A binder for this site on the DUF4365 domain-containing protein has to meet two chemical demands at once: an exposed strand offers backbone groups that need hydrogen-bond partners, and beside it lies a patch of aromatic and aliphatic side chains with a polar, partly acidic rim. The candidate is a minibinder of 93 residues. All structures and mutational effects described here come from computation, with no experimental measurement.

Target sequence: MKHLNDFPKRDRNHRIERLAISAFEHFLSDSNDFFIQSKDINDYGVDYQLEITTNGQATNIRLFVQLKGTEQELNNDGSVSISVNRANLNYLLMHPYSFYVCFHAPSDTLKITFADSVIRSYEQSEKNGLSKKL

Starting binder: DDDEKVKRTLEFTFFLPDGRILRITARLRGDEVTVTQRIFNVDDDDDDDDDDDEVRISWDVPEDEILRRVGGDEASPYVRIALLFMKALKRNR

Predicted structure:
Amino acid sequence: MKHLNDFPKRDRNHRIERLAISAFEHFLSDSNDFFIQSKDINDYGVDYQLEITTNGQATNIRLFVQLKGTEQELNNDGSVSISVNRANLNYLLMHPYSFYVCFHAPSDTLKITFADSVIRSYEQSEKNGLSKKL
Amino acid sequence: DDDEKVKRTLEFTFFLPDGRILRITARLRGDEVTVTQRIFNVDDDDDDDDDDDEVRISWDVPEDEILRRVGGDEASPYVRIALLFMKALKRNR
């Protein structure tokens, strides 16, 4: 009788993921400053590689982004809490400019933090914390 | 009711080396970006102390003046990249 819970549970996660993709890519397309070099780069959870452009010209400055979406209620300080996979964080930190971007759908807000900032937070609270606020 | 005209919001969170949090919120209102800067402690929830600096940014303002207002010239490269995201928030560059 345990198989009653084997139904696919992806429709809500897929919708939230699609909303986040739409919001982020729409934001990028309103700008001439970013070029999407690749999407869904690898198995380590990097969703985008961007290149900064200046006046339509490539600069070879690359940005690496993991995109998340949420409908969670904001914390009292206006943040959202997300789970950060340590292996994914370590992979992002191999690149000079890496980000977590979380689309908070209820507030239509892109919440952005750099992977370097996340690792510093873990060093401050390494004895207790796993979650990171954005 | 100026809050009803906010179209898009970006919010950056930086964990500073001294253990404080720098949060920068950029809101698009018409053709201006309003930038609010907050600095607070990680475990401190004294939200009555409002250390907010609000900077109104028109894209007529030179980038180095914007940098000076929101983080200064010694800001990390991440603040410079955040400025590019804030610039992109306004659709007519």

In the starting model, the binder's first strand pairs with the backbone of target L110 and I112, while its L10, F12 and F14 side chains rest on nonpolar residues. The binder's second helix lays I81, L84, F85 and A88 across the patch formed by target F27, F34, I52, L63, Y97 and F99. Each step mutates the running best, initially this design, and is compared with it.

## Step 1: positions 8, 11, 12 and 14

The first strand receives R to Q at position 8, E to M at position 11, F to M at position 12 and F to H at position 14. Computed binding goes down sharply, and the variant cannot be placed reliably on the target. Binder R8 and E11 normally form salt bridges with target D30 and K111, while F12 and F14 cover target I112 and F114. Losing charge pairing and phenyl rings together probably undermines the strand, but no single mutation can be blamed.

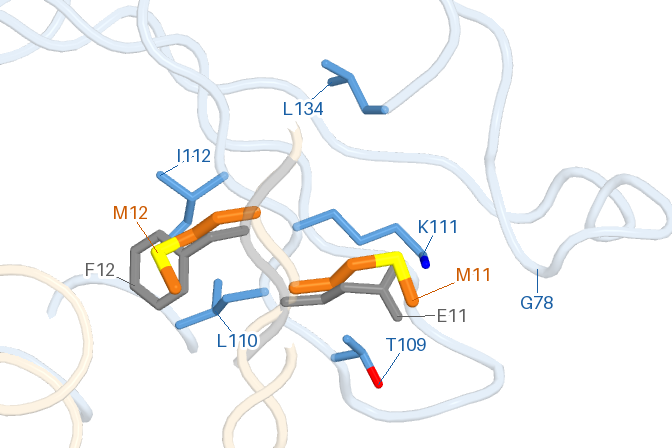
E to M at position 11 and F to M at position 12, overlaid on the earlier pose near target L110, K111 and I112, with old side chains gray, new ones orange and target residues blue. Each close-up shows one of several predicted models, with close polar atoms joined by dashes; only those that persist from model to model count as bonds in the text.

## Step 2: position 85

F to W at position 85, in the second helix, is predicted to be strongly deleterious. The original phenyl ring sits among target F27, F34, L63 and F99, and with tryptophan no credible complex emerges. The larger indole probably does not fit this pocket. The starting design remains the running best.

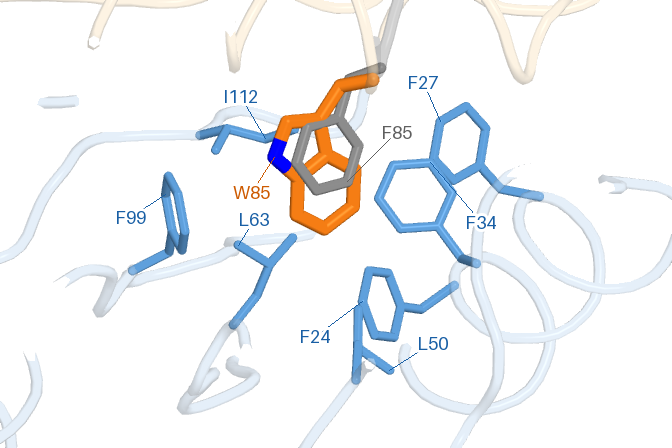
F to W at position 85, with target F27, F34, L63 and F99.

## Step 3: positions 15 and 78

With F to Y at position 15 and Y to R at position 78, computed binding goes up, and both mutations are kept. On the first strand, F15 lies along target S117, R120, S121 and Q124; Y15 retains the packing against S117 and hydrogen-bonds through its hydroxyl to the backbone of target K133. On the second helix, R78 gives up the tyrosine's contacts with target P96 and Y97, stays against F114 and forms a salt bridge with D116. Either new polar interaction could account for the gain.

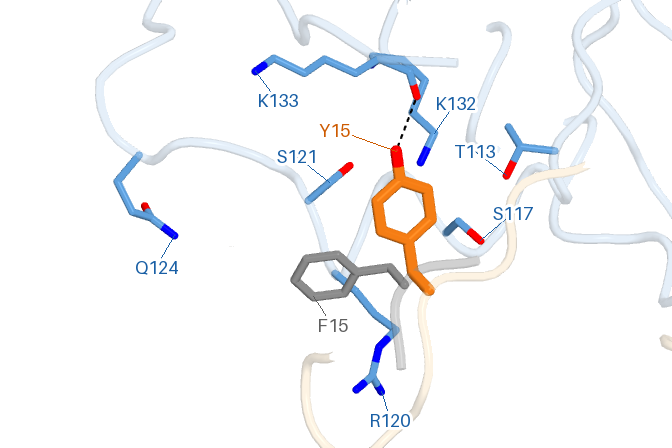
F to Y at position 15, with target S117, R120, S121, Q124 and K133.

## Step 4: positions 84 and 92

Combining L to H at position 84 with N to M at position 92 is predicted to be beneficial, giving a new running best. Like the leucine, H84 rests against target D33, F34 and I52, but its imidazole also hydrogen-bonds to the backbone of D33 and T53. In the loop after the second helix, N92 only grazes target D30, whereas M92 lies across H26, F27 and D30. Both residues seem suited to the border between polar and nonpolar surface, although their contributions cannot be separated.

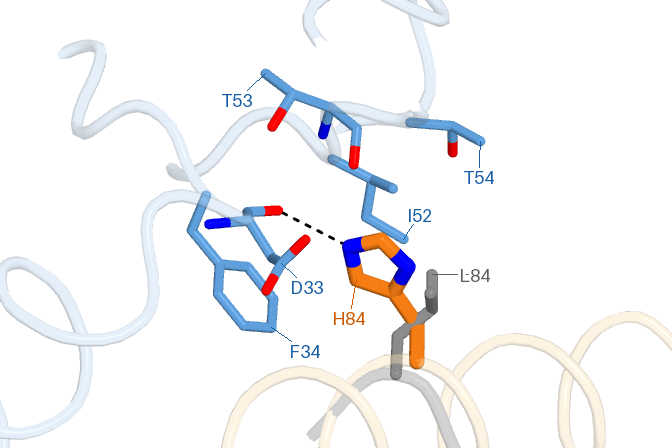
L to H at position 84, with target D33, F34, I52 and T53.

## Step 5: positions 78 and 85

After R to F at position 78 and F to Y at position 85, computed binding goes down steeply, leaving no dependable model of the complex. Phenylalanine cannot reproduce the salt bridge to target D116, and tyrosine would bring a hydroxyl among target F27, F34, L63 and I112. Burying that polar group is a plausible cause, though it is not tested alone.

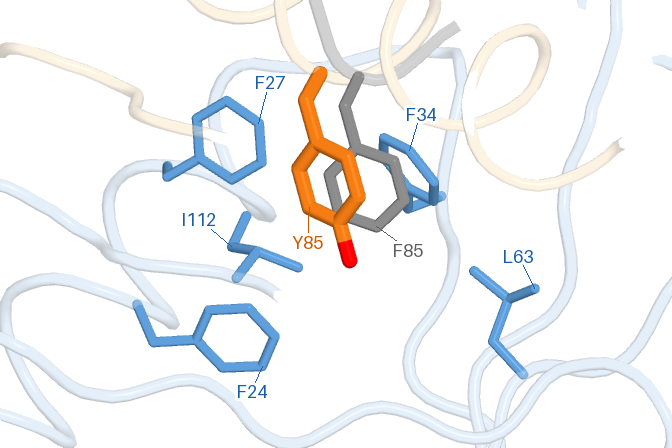
F to Y at position 85, with target F27, F34, L63 and I112.

## Step 6: position 14

F to M at position 14 is predicted to be highly deleterious. Both side chains reach from the first strand to target F114, and binder F12 now touches that residue too, so the contacts do not explain the loss. A rigid phenyl ring may pair with the target's ring better than a flexible thioether does.

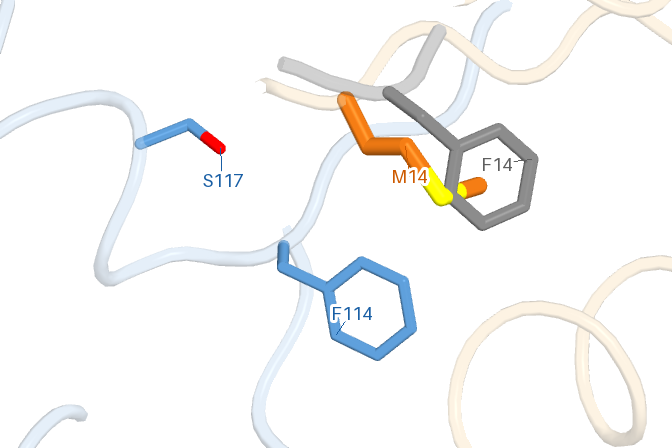
F to M at position 14, with target F114 and S117.

## Step 7: positions 8 and 92

R to H at position 8 and M to K at position 92 together send computed binding far down. In the running best, R8 lies against target A23 and L110 and pairs with D108; the shorter histidine merely brushes target H26. K92 keeps none of the methionine's hold on target H26, F27 and D30. Contacts thus disappear near both ends of the binder chain, and either loss may matter.

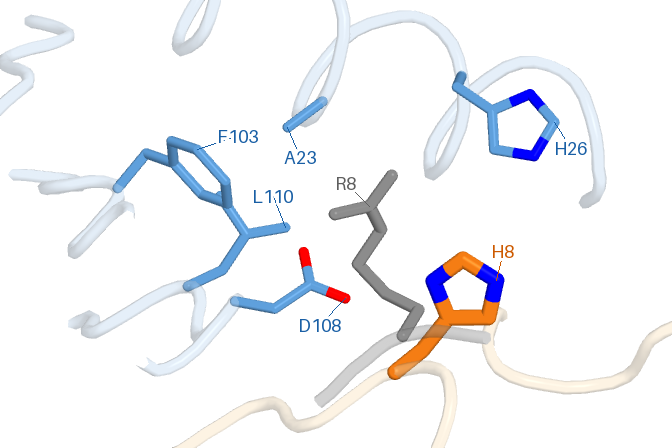
R to H at position 8, with target A23, H26, D108 and L110.

## Step 8: positions 19, 49, 78 and 87

This step introduces G to R at position 19, D to Y at position 49, R to H at position 78 and K to E at position 87. Computed binding goes up, and all four are carried forward. Unlike the glycine, loop residue R19 reaches target Q124 and hydrogen-bonds to its backbone, while binder Y15 gains contacts with target S117, R120 and S121. H78 touches target F114 and D116 without the salt bridge, and positions 49 and 87 make no lasting contact before or after. Closer engagement of that target helix may explain the gain.

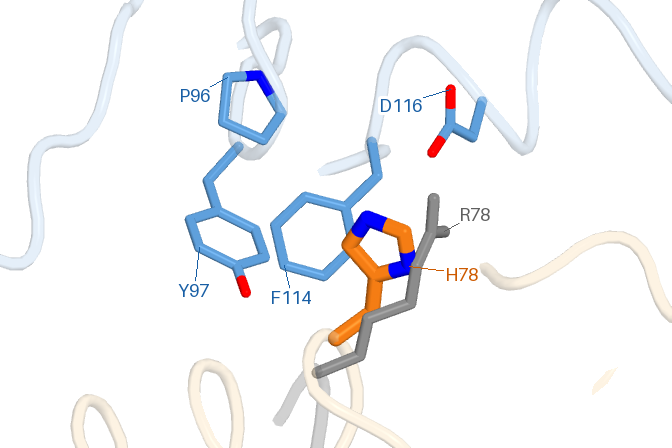
R to H at position 78, with target P96, Y97, F114 and D116.

## Step 9: positions 16, 81, 88 and 92

The set of L to I at position 16, I to E at position 81, A to V at position 88 and M to T at position 92 is predicted to be severely deleterious. No trustworthy pose results. Binder I81 normally sits on target L63, Y97 and F114, where a carboxylate would be costly to bury. Valine may also crowd the alanine's space by target F27, D33 and F34, and threonine lacks the methionine's reach, so the cause is unresolved.

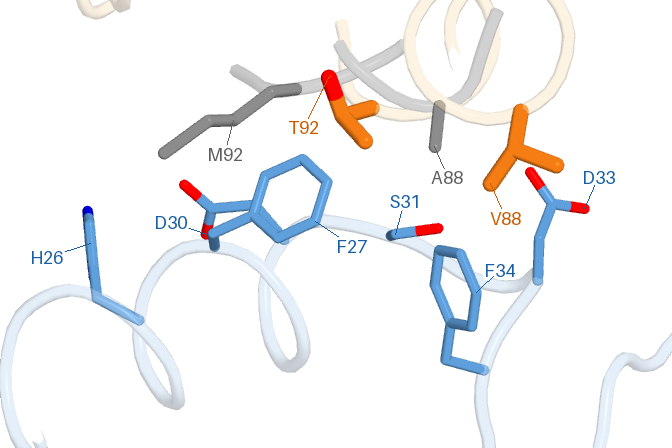
M to T at position 92 and A to V at position 88, with target H26, F27, D30, D33 and F34.

## Step 10: position 40

F to H at position 40, on the third strand, is predicted to be neutral and is not kept. The phenylalanine only skims target D77 and the histidine has no stable partner, so there appears to be little to lose.

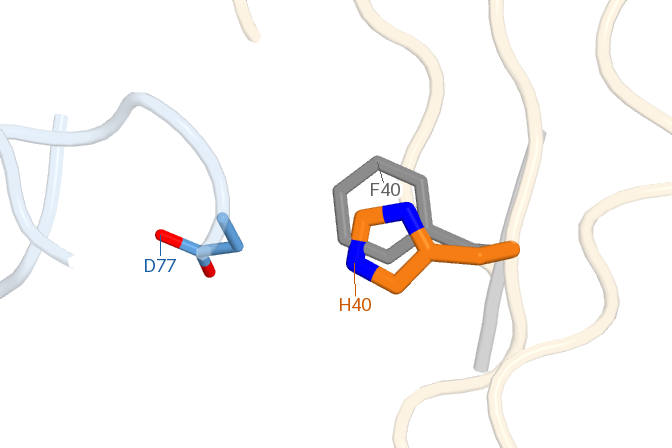
F to H at position 40, with target D77.

## Step 11: position 84

With H to N at position 84, computed binding goes down. Asparagine still touches target I52 but loses the packing against D33 and F34 and the hydrogen bond to the D33 backbone. Binder R93 also loses its backbone hydrogen bond to target D30. Polarity alone seems insufficient here without the reach and surface of the ring.

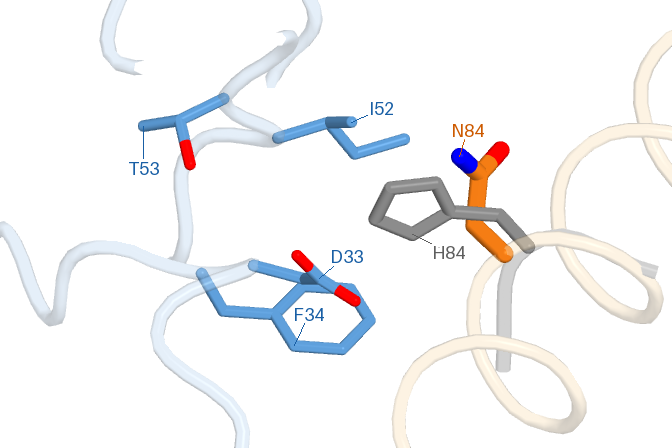
H to N at position 84, with target D33, F34, I52 and T53.

## Step 12: position 62

P to L at position 62 is predicted to be beneficial and joins the running best. Neither residue makes steady contact with the target. Elsewhere, binder F40 settles against target D77, while binder R8 loses target L110 and binder Y15 loses a hydrogen bond to target R120. These shifts offer no clear explanation. Position 62 lies in the first helix, so replacing proline may help by supporting the fold.

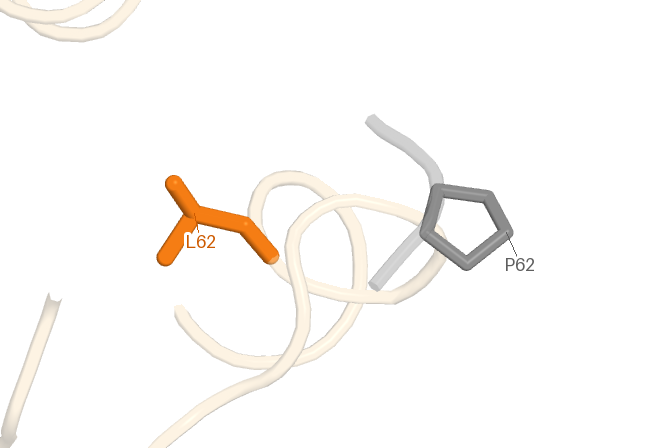
P to L at position 62, with the old binder overlaid on the new pose and no target residue near enough to draw.

## Step 13: positions 49, 78, 81 and 91

Y to P at position 49, H to R at position 78, I to L at position 81 and R to K at position 91 leave computed binding about level, and none is retained. R78 restores the salt bridge to target D116, L81 extends its packing to target I52 and F99, and K91 preserves the charge pairing with target D33. Proline, however, gives up the contacts that Y49 by now makes with target N76 and D77. Gains and losses may cancel, or each may be small.

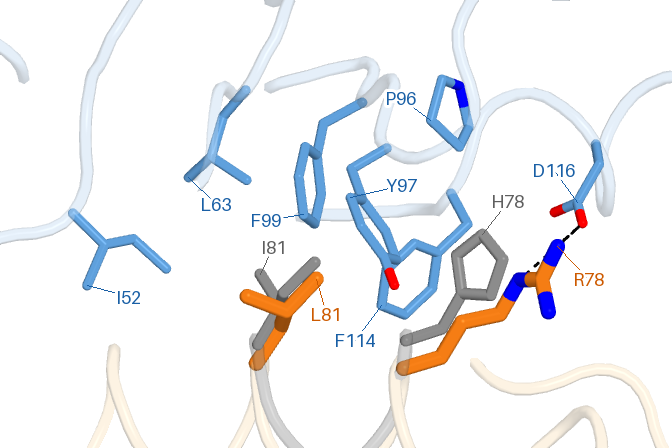
I to L at position 81 and H to R at position 78, with target I52, L63, Y97, F99, F114 and D116.

## Step 14: positions 15 and 89

The pairing of Y to T at position 15 with L to Y at position 89 is predicted to be neutral, so the running best stands. T15 loses the hydrogen bond to target K133 but bonds to S117 and R120, which may compensate. Y89 makes only glancing contact with target F27, against which the leucine rests.

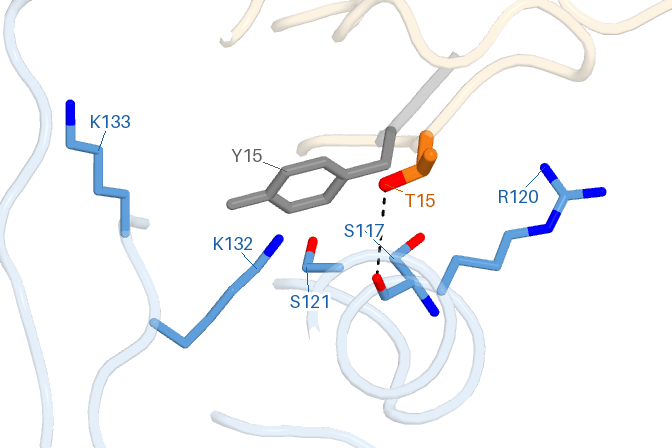
Y to T at position 15, with target S117, R120, S121 and K133.

## Step 15: position 19

R to Q at position 19 leaves computed binding essentially unchanged and is not adopted. By this stage R19 only brushes target Q124 and S125, and glutamine makes no persistent contact. The arginine side chain therefore seems to contribute little here.

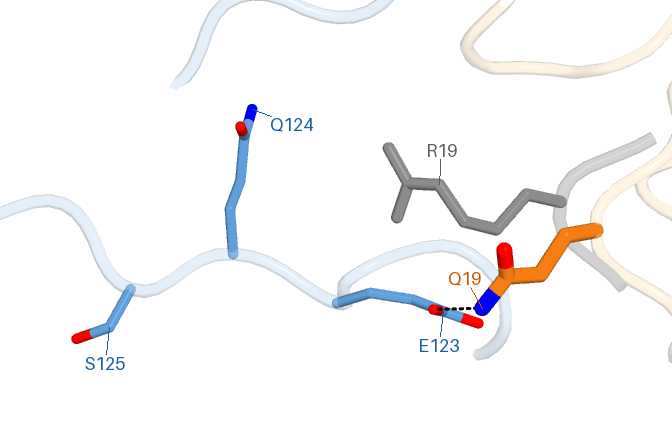
R to Q at position 19, with target E123, Q124 and S125.

## Step 16: positions 12, 19, 38 and 81

The mutations are F to L at position 12, R to W at position 19, R to H at position 38 and I to L at position 81, and computed binding goes down markedly. L12 still meets target I112, and W19 rests on target Q124. H38 loses the arginine's hydrogen bond to the backbone of target D77, L81 exchanges target F114 for F99, and binder H84 lets go of target D33. Because L81 also occurs in the neutral step 13, the smaller residue at position 12 and the lost hydrogen bonds are likelier causes, though none is isolated.

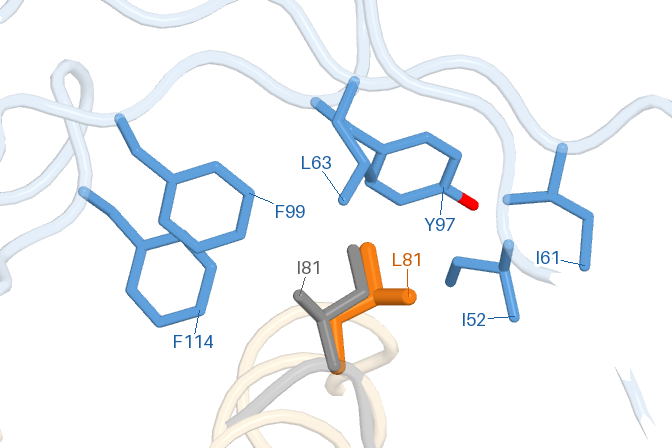
I to L at position 81, with target L63, Y97, F99 and F114.

## Step 17: positions 19, 47, 49 and 78

A variant with R to Y at position 19, D to K at position 47, Y to T at position 49 and H to I at position 78 is predicted to be neutral and is set aside. Y19 leans on target Q124, and I78 covers target Y97 as well as F114. T49 loses the contacts with target N76 and D77, while position 47 stays unengaged. These peripheral sites appear to accept varied chemistry.

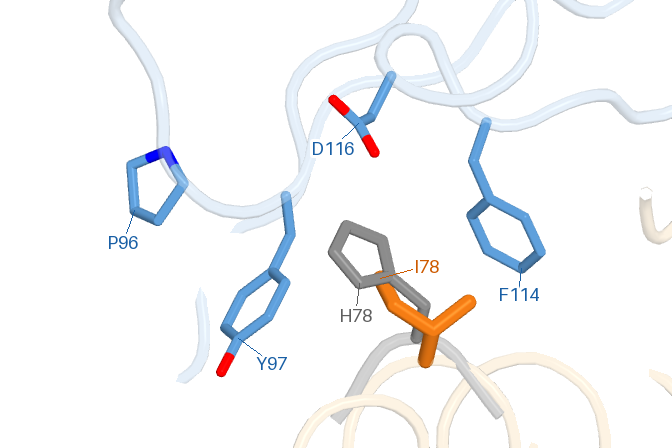
H to I at position 78, with target P96, Y97, F114 and D116.

## Step 18: position 85

With F to M at position 85, computed binding holds steady, and the running best keeps its phenylalanine. Methionine loses target L63 but still reaches F27, F34, F99 and I112. Set beside the tryptophan and tyrosine variants, this suggests that the pocket needs a nonpolar side chain of suitable size, aromatic or not.

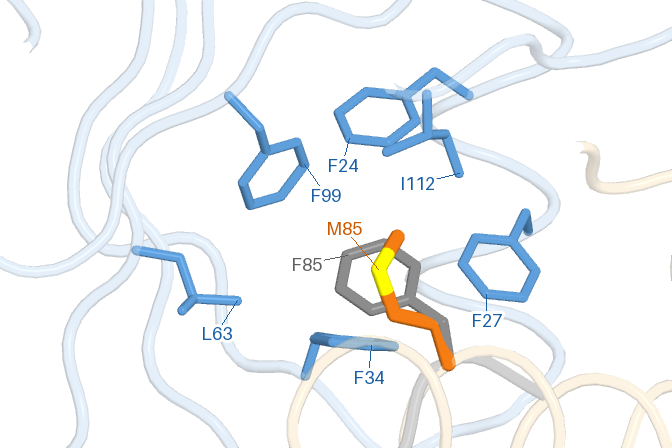
F to M at position 85, with target F27, F34, L63, F99 and I112.

## Step 19: positions 15 and 81

Y to W at position 15, together with I to K at position 81, is predicted to be strongly deleterious. The complex can no longer be modelled with confidence. Tryptophan removes the hydroxyl that bonds to target K133, and lysine would place a charge against target L63, Y97 and F114. The parallel with step 9 points to buried charge at position 81, although both variants carry other mutations.

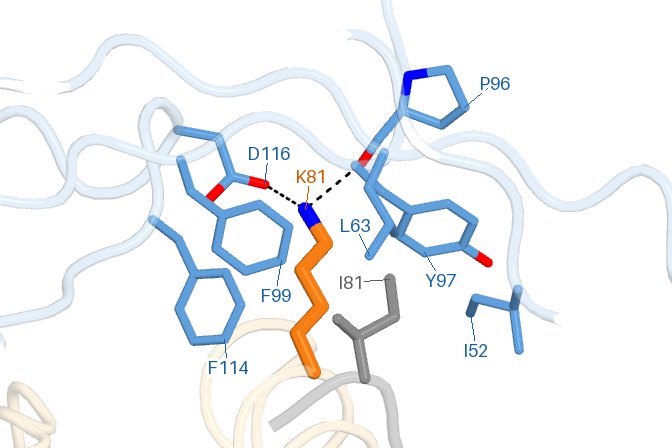
I to K at position 81, with target L63, Y97, F99 and F114.

## The final design

The best design is the one from step 12, whose computed binding is far above that of the start. It carries Y15, R19, Y49, L62, H78, H84, E87 and M92.

Final binder: DDDEKVKRTLEFTFYLPDRRILRITARLRGDEVTVTQRIFNVDDDDDDYDDDDEVRISWDVLEDEILRRVGGDEASPHVRIALHFMEALKRMR

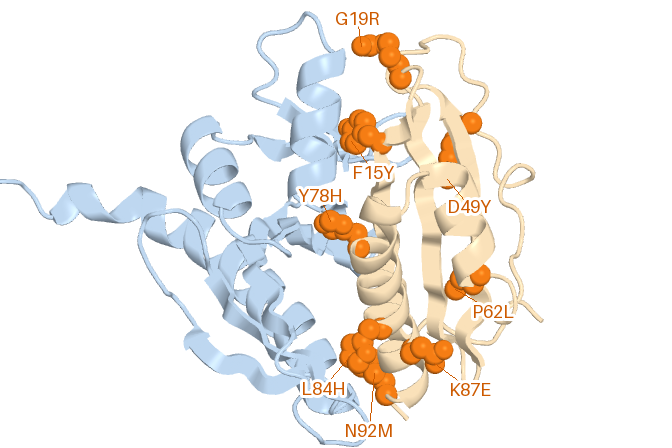
The final complex, with the target pale blue, the binder pale orange and side chains that differ from the start shown as orange spheres.

The predictions favor a binder whose residues 9, 11 and 13 pair with the backbone of target L110 and I112. That strand does best with phenylalanine at position 14 against target F114 and, on evidence from combined mutations only, phenylalanine at position 12 and arginine at position 8 near an acidic target residue. Over the nonpolar patch, the favored helix has isoleucine or possibly leucine at position 81, phenylalanine or methionine at position 85, and retains alanine at position 88. At the patch's edge, histidine at position 84 combines packing with a hydrogen bond to the target backbone, and methionine at position 92 appears useful against target F27. Away from the interface, leucine is preferred to proline at position 62.

Binder positions 15, 19, 40, 49 and 78 allow more variety. The predictions argue against methionine at position 14, asparagine at position 84 and tryptophan at position 85 and, less certainly, against a hydroxyl at position 85 or a charge at position 81 or 92.